Binder edits against exo-alpha-sialidase

The target is exo-alpha-sialidase from Calorimonas adulescens, possibly a single domain of it.

Target sequence: MEERPGQLWSDVKGNINQVYSRVLTGIGFANDKIGFLCFRYESADFTPAICRTQDGWITWKKVSITLPSKFDGYGITPLSPAFDGLHDTLPLLLYREDGTNFIIYLTSNDYGKTWTYDETSQSS

Starting minibinder sequence: LSVLEKLKELLKTDYTKISIDPKKGRHLAIQPVFKGSNELEVFIAVKKKGGSVATERFIIPVSEKKELERRVKSYGFSLEEVLNQ

The predicted pose of the binder on its target:
């Protein structure tokens, strides 16, 4: 399996016409300034890339997430965040090799600058 | 290389071709559904008046290249230019 070394999302600037060894798994926009491109890496060595803009798509920065330790050992595929102004959500598909998969939801009240897990918001 | 040949080369990869134009307010991503697929997955985002963003995602077989070109062009992209990245 050939990966494209050195093509990290964190180095993306301006007009992005690049090939990445990644799979785009989500897009979501709060408005024309703030939005997300979400990726799953194809290699087990990589964390997912959850990339946020706040300047109208000119620059993009990875956002870090932290999950409770009960989710250790799962691969993570970020999906498309939804922004309704009060209940911004980011779905994550968690999966592992035994075929277990399920979705959890992170929430944000700062237009996706931070995303938190709240067990009580998973009851649907 | 023709557009069809470039699409077939992309389909052999696990890569995404991405074009973002912040000034015109448009974004296109095109990737194989999986490495070796005959289908492409396309994401589009376009800024609208009033500050919203319209998004679209679709899957299309490479055999429908003409329809793919038509849909991409309707959002202001040249498929050939995106593939030449």

All structures and binding effects described here are computed predictions rather than measurements.

1. G51Q is predicted to weaken binding sharply. In the parent, the best design so far, binder Gly51 in strand 4 makes a backbone-to-backbone hydrogen bond with target Asp32. The glutamine design has no reliable pose. That bond may require a backbone shape that glycine adopts more easily.

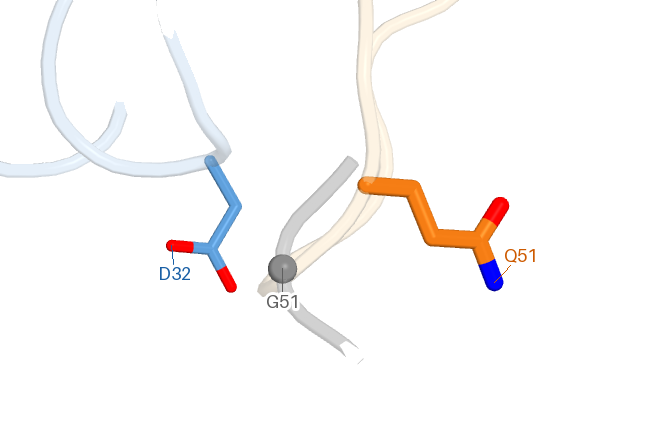
G51Q near target Asp32, with the old side chain gray, the new one orange and target residues blue. Here and below, any dashes link polar atoms that lie close in one sampled model; the description keeps to bonds found in a majority of the models.

2. I20F, F43W and V53H together bring a large predicted loss. In the parent, Ile20 (strand 1) packs against target Trp57 and Trp60, Phe43 (strand 3) against target Leu24 and Ile27, and Val53 (strand 4) against target Phe29, Asp32 and Trp57. The design cannot be placed confidently. Every replacement is larger, so crowding is plausible, but no single edit can be blamed.

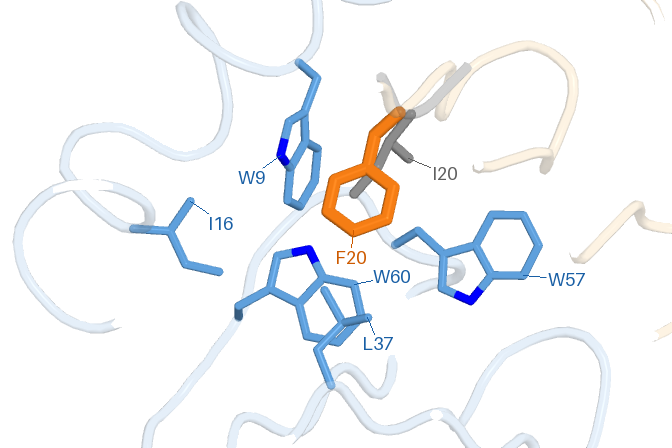
I20F with target Trp9, Leu37, Trp57 and Trp60.

3. With V53M alone, predicted binding is much weaker. Valine's fit against target Phe29, Asp32 and Trp57 gives way to an uncertain pose. Methionine is also hydrophobic, which suggests that valine's short, branched, strand-favoring shape matters here.

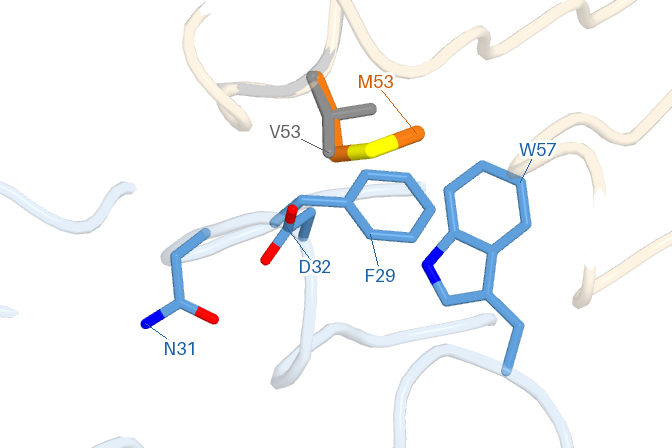
V53M beside target Phe29, Asp32 and Trp57.

4. D14Y, I18V and F43Y are predicted to diminish binding greatly. The parent's loop residue Asp14 only grazes target Ser21 and Arg22, while Ile18 in strand 1 rests on target Phe39. No dependable pose emerges. Shortening Ile18 or pushing a hydroxyl from position 43 toward target Leu24 and Ile27 could spoil nonpolar packing, though the effects are not separated.

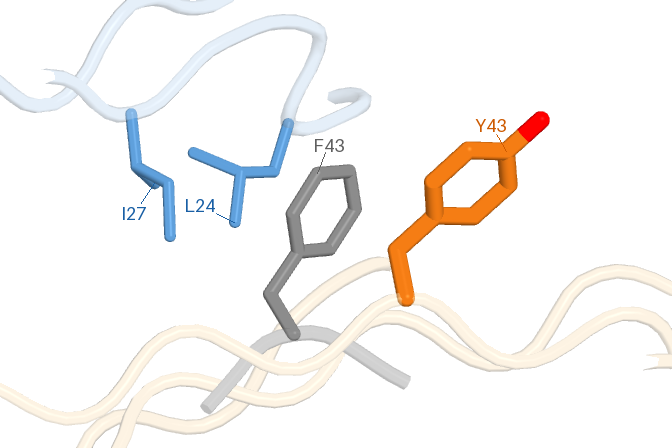
F43Y beside target Leu24 and Ile27.

5. Y15T, K17H and I18F leave predicted binding about the same. Binder loop position 15 trades target Tyr20 for Val19, and His17 in strand 1 packs on Val19, which lysine only brushed. Phe18 keeps target Phe39, adds Tyr20 and Leu24, and forms a backbone hydrogen bond with Gln18. Binder Ile20, however, loses target Trp60. These changes may cancel out, and the parent stays.

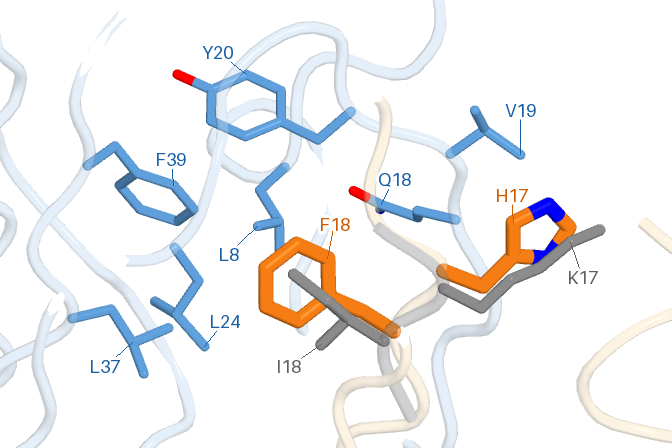
I18F and K17H with target Gln18, Val19, Tyr20, Leu24 and Phe39.

6. I20K gives a large predicted loss. Isoleucine lies against target Trp57 and Trp60, whereas the lysine design finds no convincing placement. Burying a charge in this hydrophobic patch is probably costly.

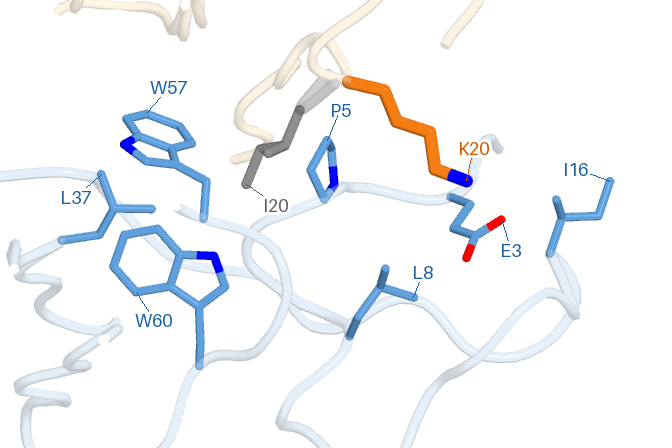
I20K near target Leu37, Trp57 and Trp60.

7. Predicted binding is far weaker with H27N. Binder His27, in strand 2, packs against target Leu37 and Trp57, and with asparagine the pose becomes unreliable. A small polar amide may cover these nonpolar side chains less well than the ring does.

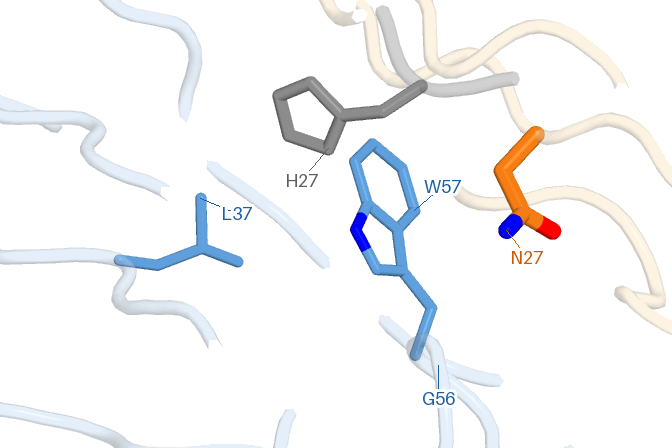
H27N beside target Leu37, Gly56 and Trp57.

8. The combination of I20Q, R26Q and F43W is predicted to weaken binding severely, and its pose is unresolved. The parent's Arg26, in strand 2, scarcely reaches target Trp57, so the other edits are likelier causes. Gln20 brings polarity to the site by target Trp57 and Trp60, and Trp43 adds bulk where phenylalanine meets target Leu24 and Ile27.

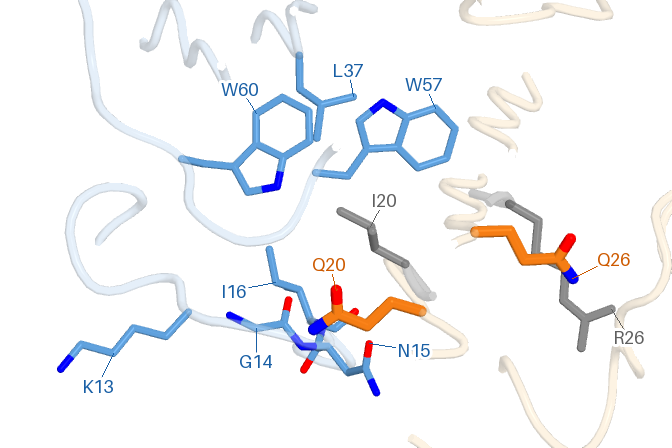
I20Q and R26Q with target Ile16, Leu37, Trp57 and Trp60.

9. I20L makes essentially no difference to predicted binding. Leucine packs against target Trp57 and Trp60 just as isoleucine does. Alongside the lysine result, this suggests that the site needs a hydrophobic side chain of about this size but tolerates different branching. The parent keeps Ile20.

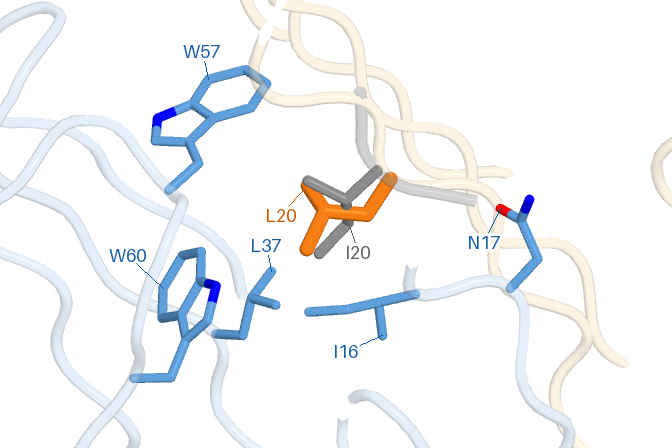
I20L beside target Leu37, Trp57 and Trp60.

10. P22F is predicted to diminish binding heavily. The binder's loop proline nestles against target Trp57 and Ile58, and the phenylalanine design has no trustworthy pose. The large ring may not fit, or the loop may need proline's rigidity.

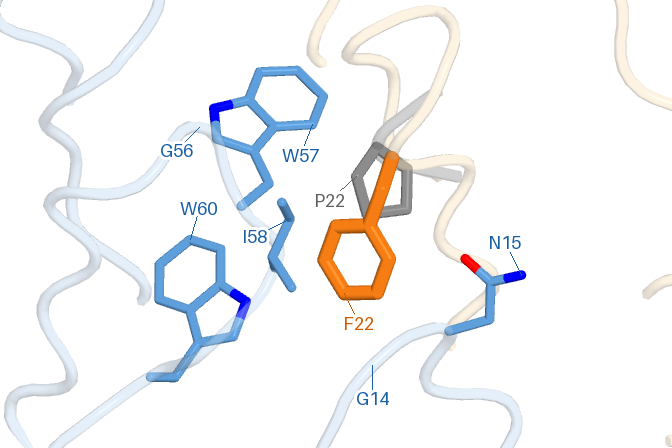
P22F near target Trp57, Ile58 and Trp60.

11. For A29I, K47Y and V53F together, the predicted loss is large. The parent's Ala29 (strand 2) lightly touches target Leu24. Its Lys47 (strand 3) lies along target Asp32, Gly56 and Trp57 and hydrogen-bonds to the Gly56 backbone. The new pose is uncertain. Tyrosine may be unable to reproduce that bond, and Phe53 may crowd target Phe29, but neither edit is isolated.

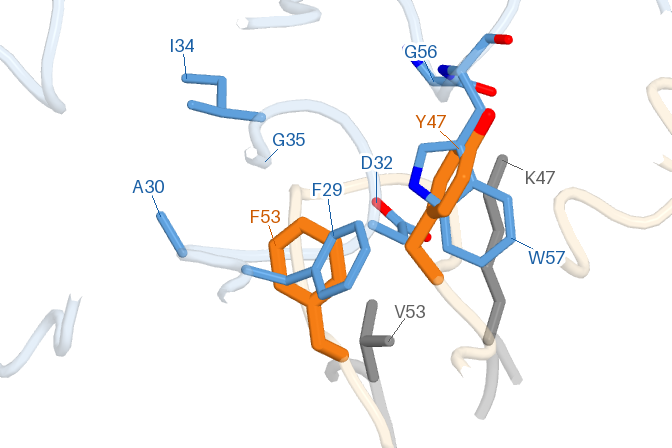
V53F and K47Y with target Phe29, Asp32, Gly56 and Trp57.

12. T16W makes predicted binding much weaker. Binder Thr16, in a loop, hydrogen-bonds to the backbone of target Arg22, while the tryptophan design cannot be positioned reliably. Replacing a small hydroxyl-bearing side chain with a bulky ring probably disrupts that close approach.

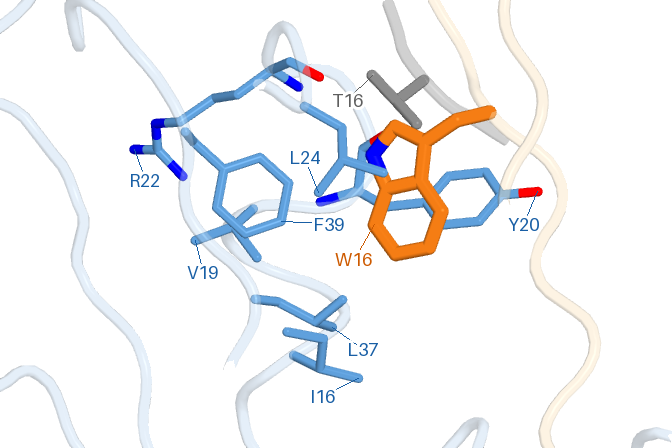
T16W among target Val19, Tyr20, Arg22 and Leu24.

13. K23E is predicted to strengthen binding. Neither lysine nor glutamate at this binder loop position makes lasting contact with the target, although the pose shifts. The contacts do not explain the gain, which could reflect an indirect effect of reversing the charge. This design becomes the parent.

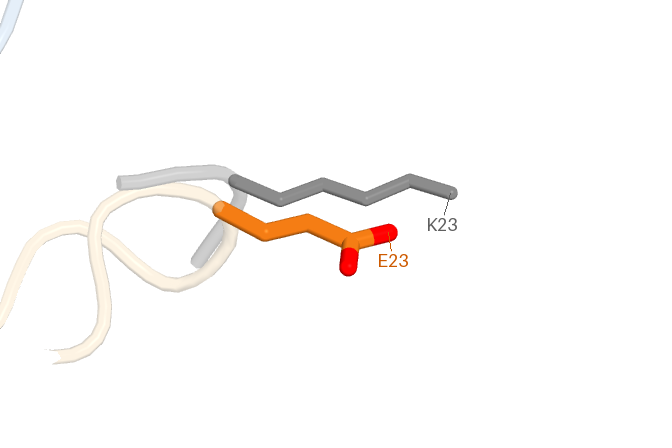
K23E, with no target residue close enough to draw.

14. H27L on the new parent brings a large predicted loss. Histidine's packing against target Leu37 and Trp57 is replaced by an unresolved pose. Leucine would seem chemically suited to those neighbors, so hydrophobicity alone is apparently not enough in this sequence.

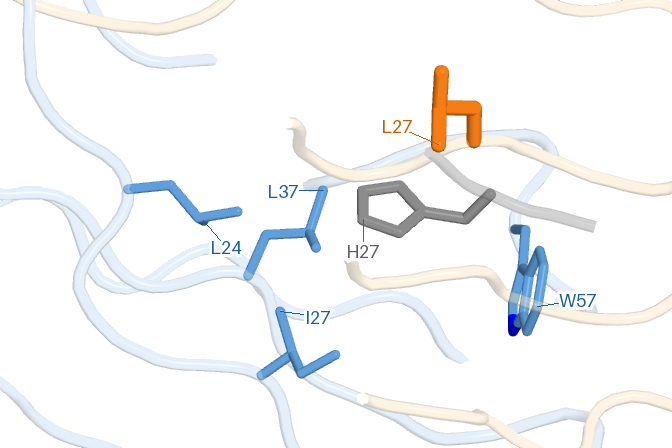
H27L near target Leu24, Ile27, Leu37 and Trp57.

15. I18V alone is predicted to weaken binding greatly. The shorter side chain leaves target Phe39 for Tyr20, and its backbone hydrogen-bonds with target Gln18. As the pose shifts, binder Phe43 picks up target Thr25, and binder Lys47 bonds to the backbone of target Asp32. These additions apparently fail to make up for Phe39, which both isoleucine and phenylalanine reach.

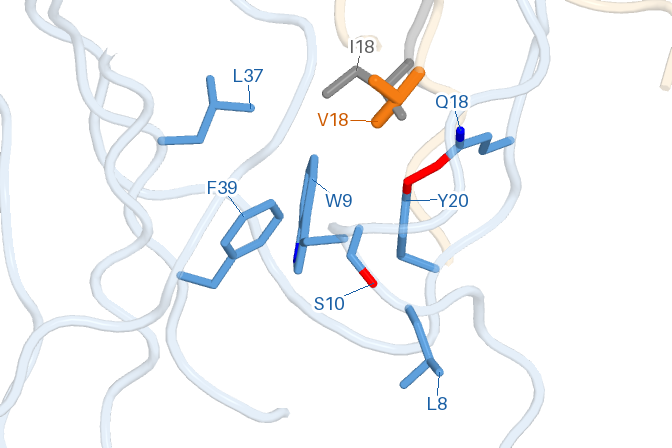
I18V with target Gln18, Tyr20, Leu37 and Phe39.

16. With S52G, predicted binding is weaker. Serine and glycine alike make only glancing contact with target Asp32, so the contacts offer no clear cause. The pose shifts, perhaps because glycine loosens strand 4 between binder Gly51 and Val53.

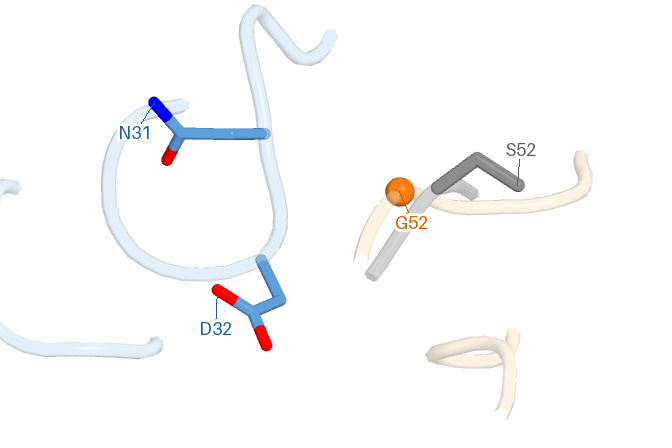
S52G beside target Asn31 and Asp32.

17. H27L, L40V and E64K together are predicted to boost binding. Leu27 packs against target Leu37 and Trp57, as histidine does, and the pose shifts. Binder positions 40 (strand 3) and 64 (a loop) have no persistent target contact before or after. Since H27L alone gives a predicted loss, one or both accompanying edits seem to change how leucine is accommodated, in a way the contacts do not reveal. All three are carried forward.

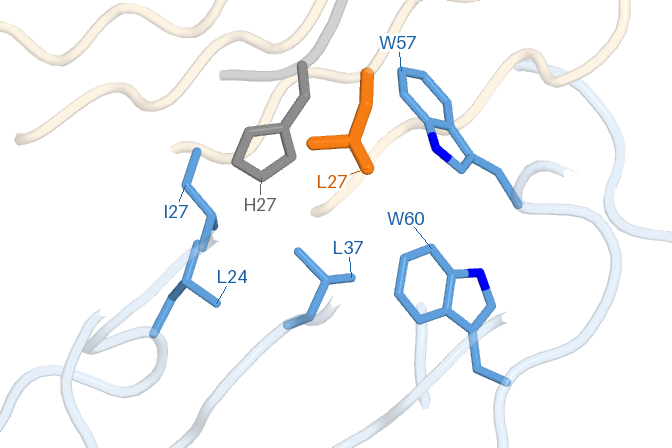
H27L with target Leu24, Ile27, Leu37, Trp57 and Trp60.

Design 17 is the best overall, carrying K23E, H27L, L40V and E64K. Its modelled interface is confident, and its predicted binding is far stronger than that of the starting design.

Final sequence: LSVLEKLKELLKTDYTKISIDPEKGRLLAIQPVFKGSNEVEVFIAVKKKGGSVATERFIIPVSKKKELERRVKSYGFSLEEVLNQ

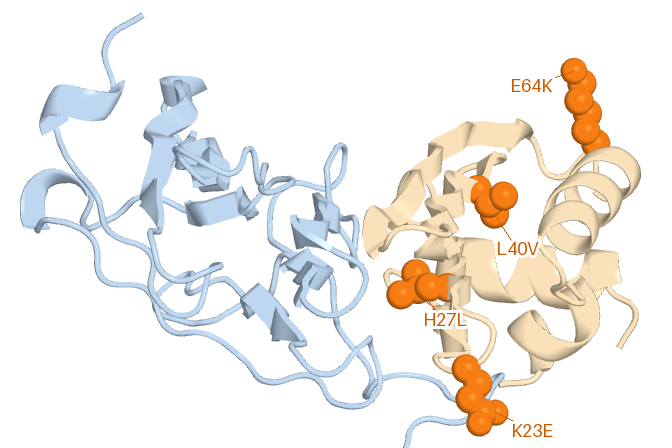
The final complex, with the target pale blue, the binder pale orange and side chains that differ from the start as orange spheres.

Compared with the start, binder Thr16 bonds to the backbone of target Leu24 instead of Arg22, and binder Ser19 bonds to the backbone of target Gly6. Binder Ile20 also reaches target Trp9, and binder Gln85 moves from target Asn17 to Leu8.

For this target, the predictions favor closely fitted nonpolar side chains around Trp57 and its hydrophobic neighbors. On the binder, that means isoleucine or leucine at 20, proline at 22, valine at 53, and enough length at 18 to reach target Phe39. Position 27 takes histidine, or leucine when accompanied by Val40 and Lys64. Phe43 covers target Leu24 and Ile27, though it is only ever edited in combination. Ala45 and Thr55, both against target Phe29, remain untested.

The favored design also hydrogen-bonds to the target backbone through binder Thr16, Ser19, Gln31, Lys47 and Gly51. The predictions argue against extra bulk at binder positions 16, 22, 51 and 53, lysine at 20, asparagine at 27, valine at 18 and glycine at 52. They also favor exploring beyond the contact surface, since both predicted gains involve binder residues with no steady hold on the target.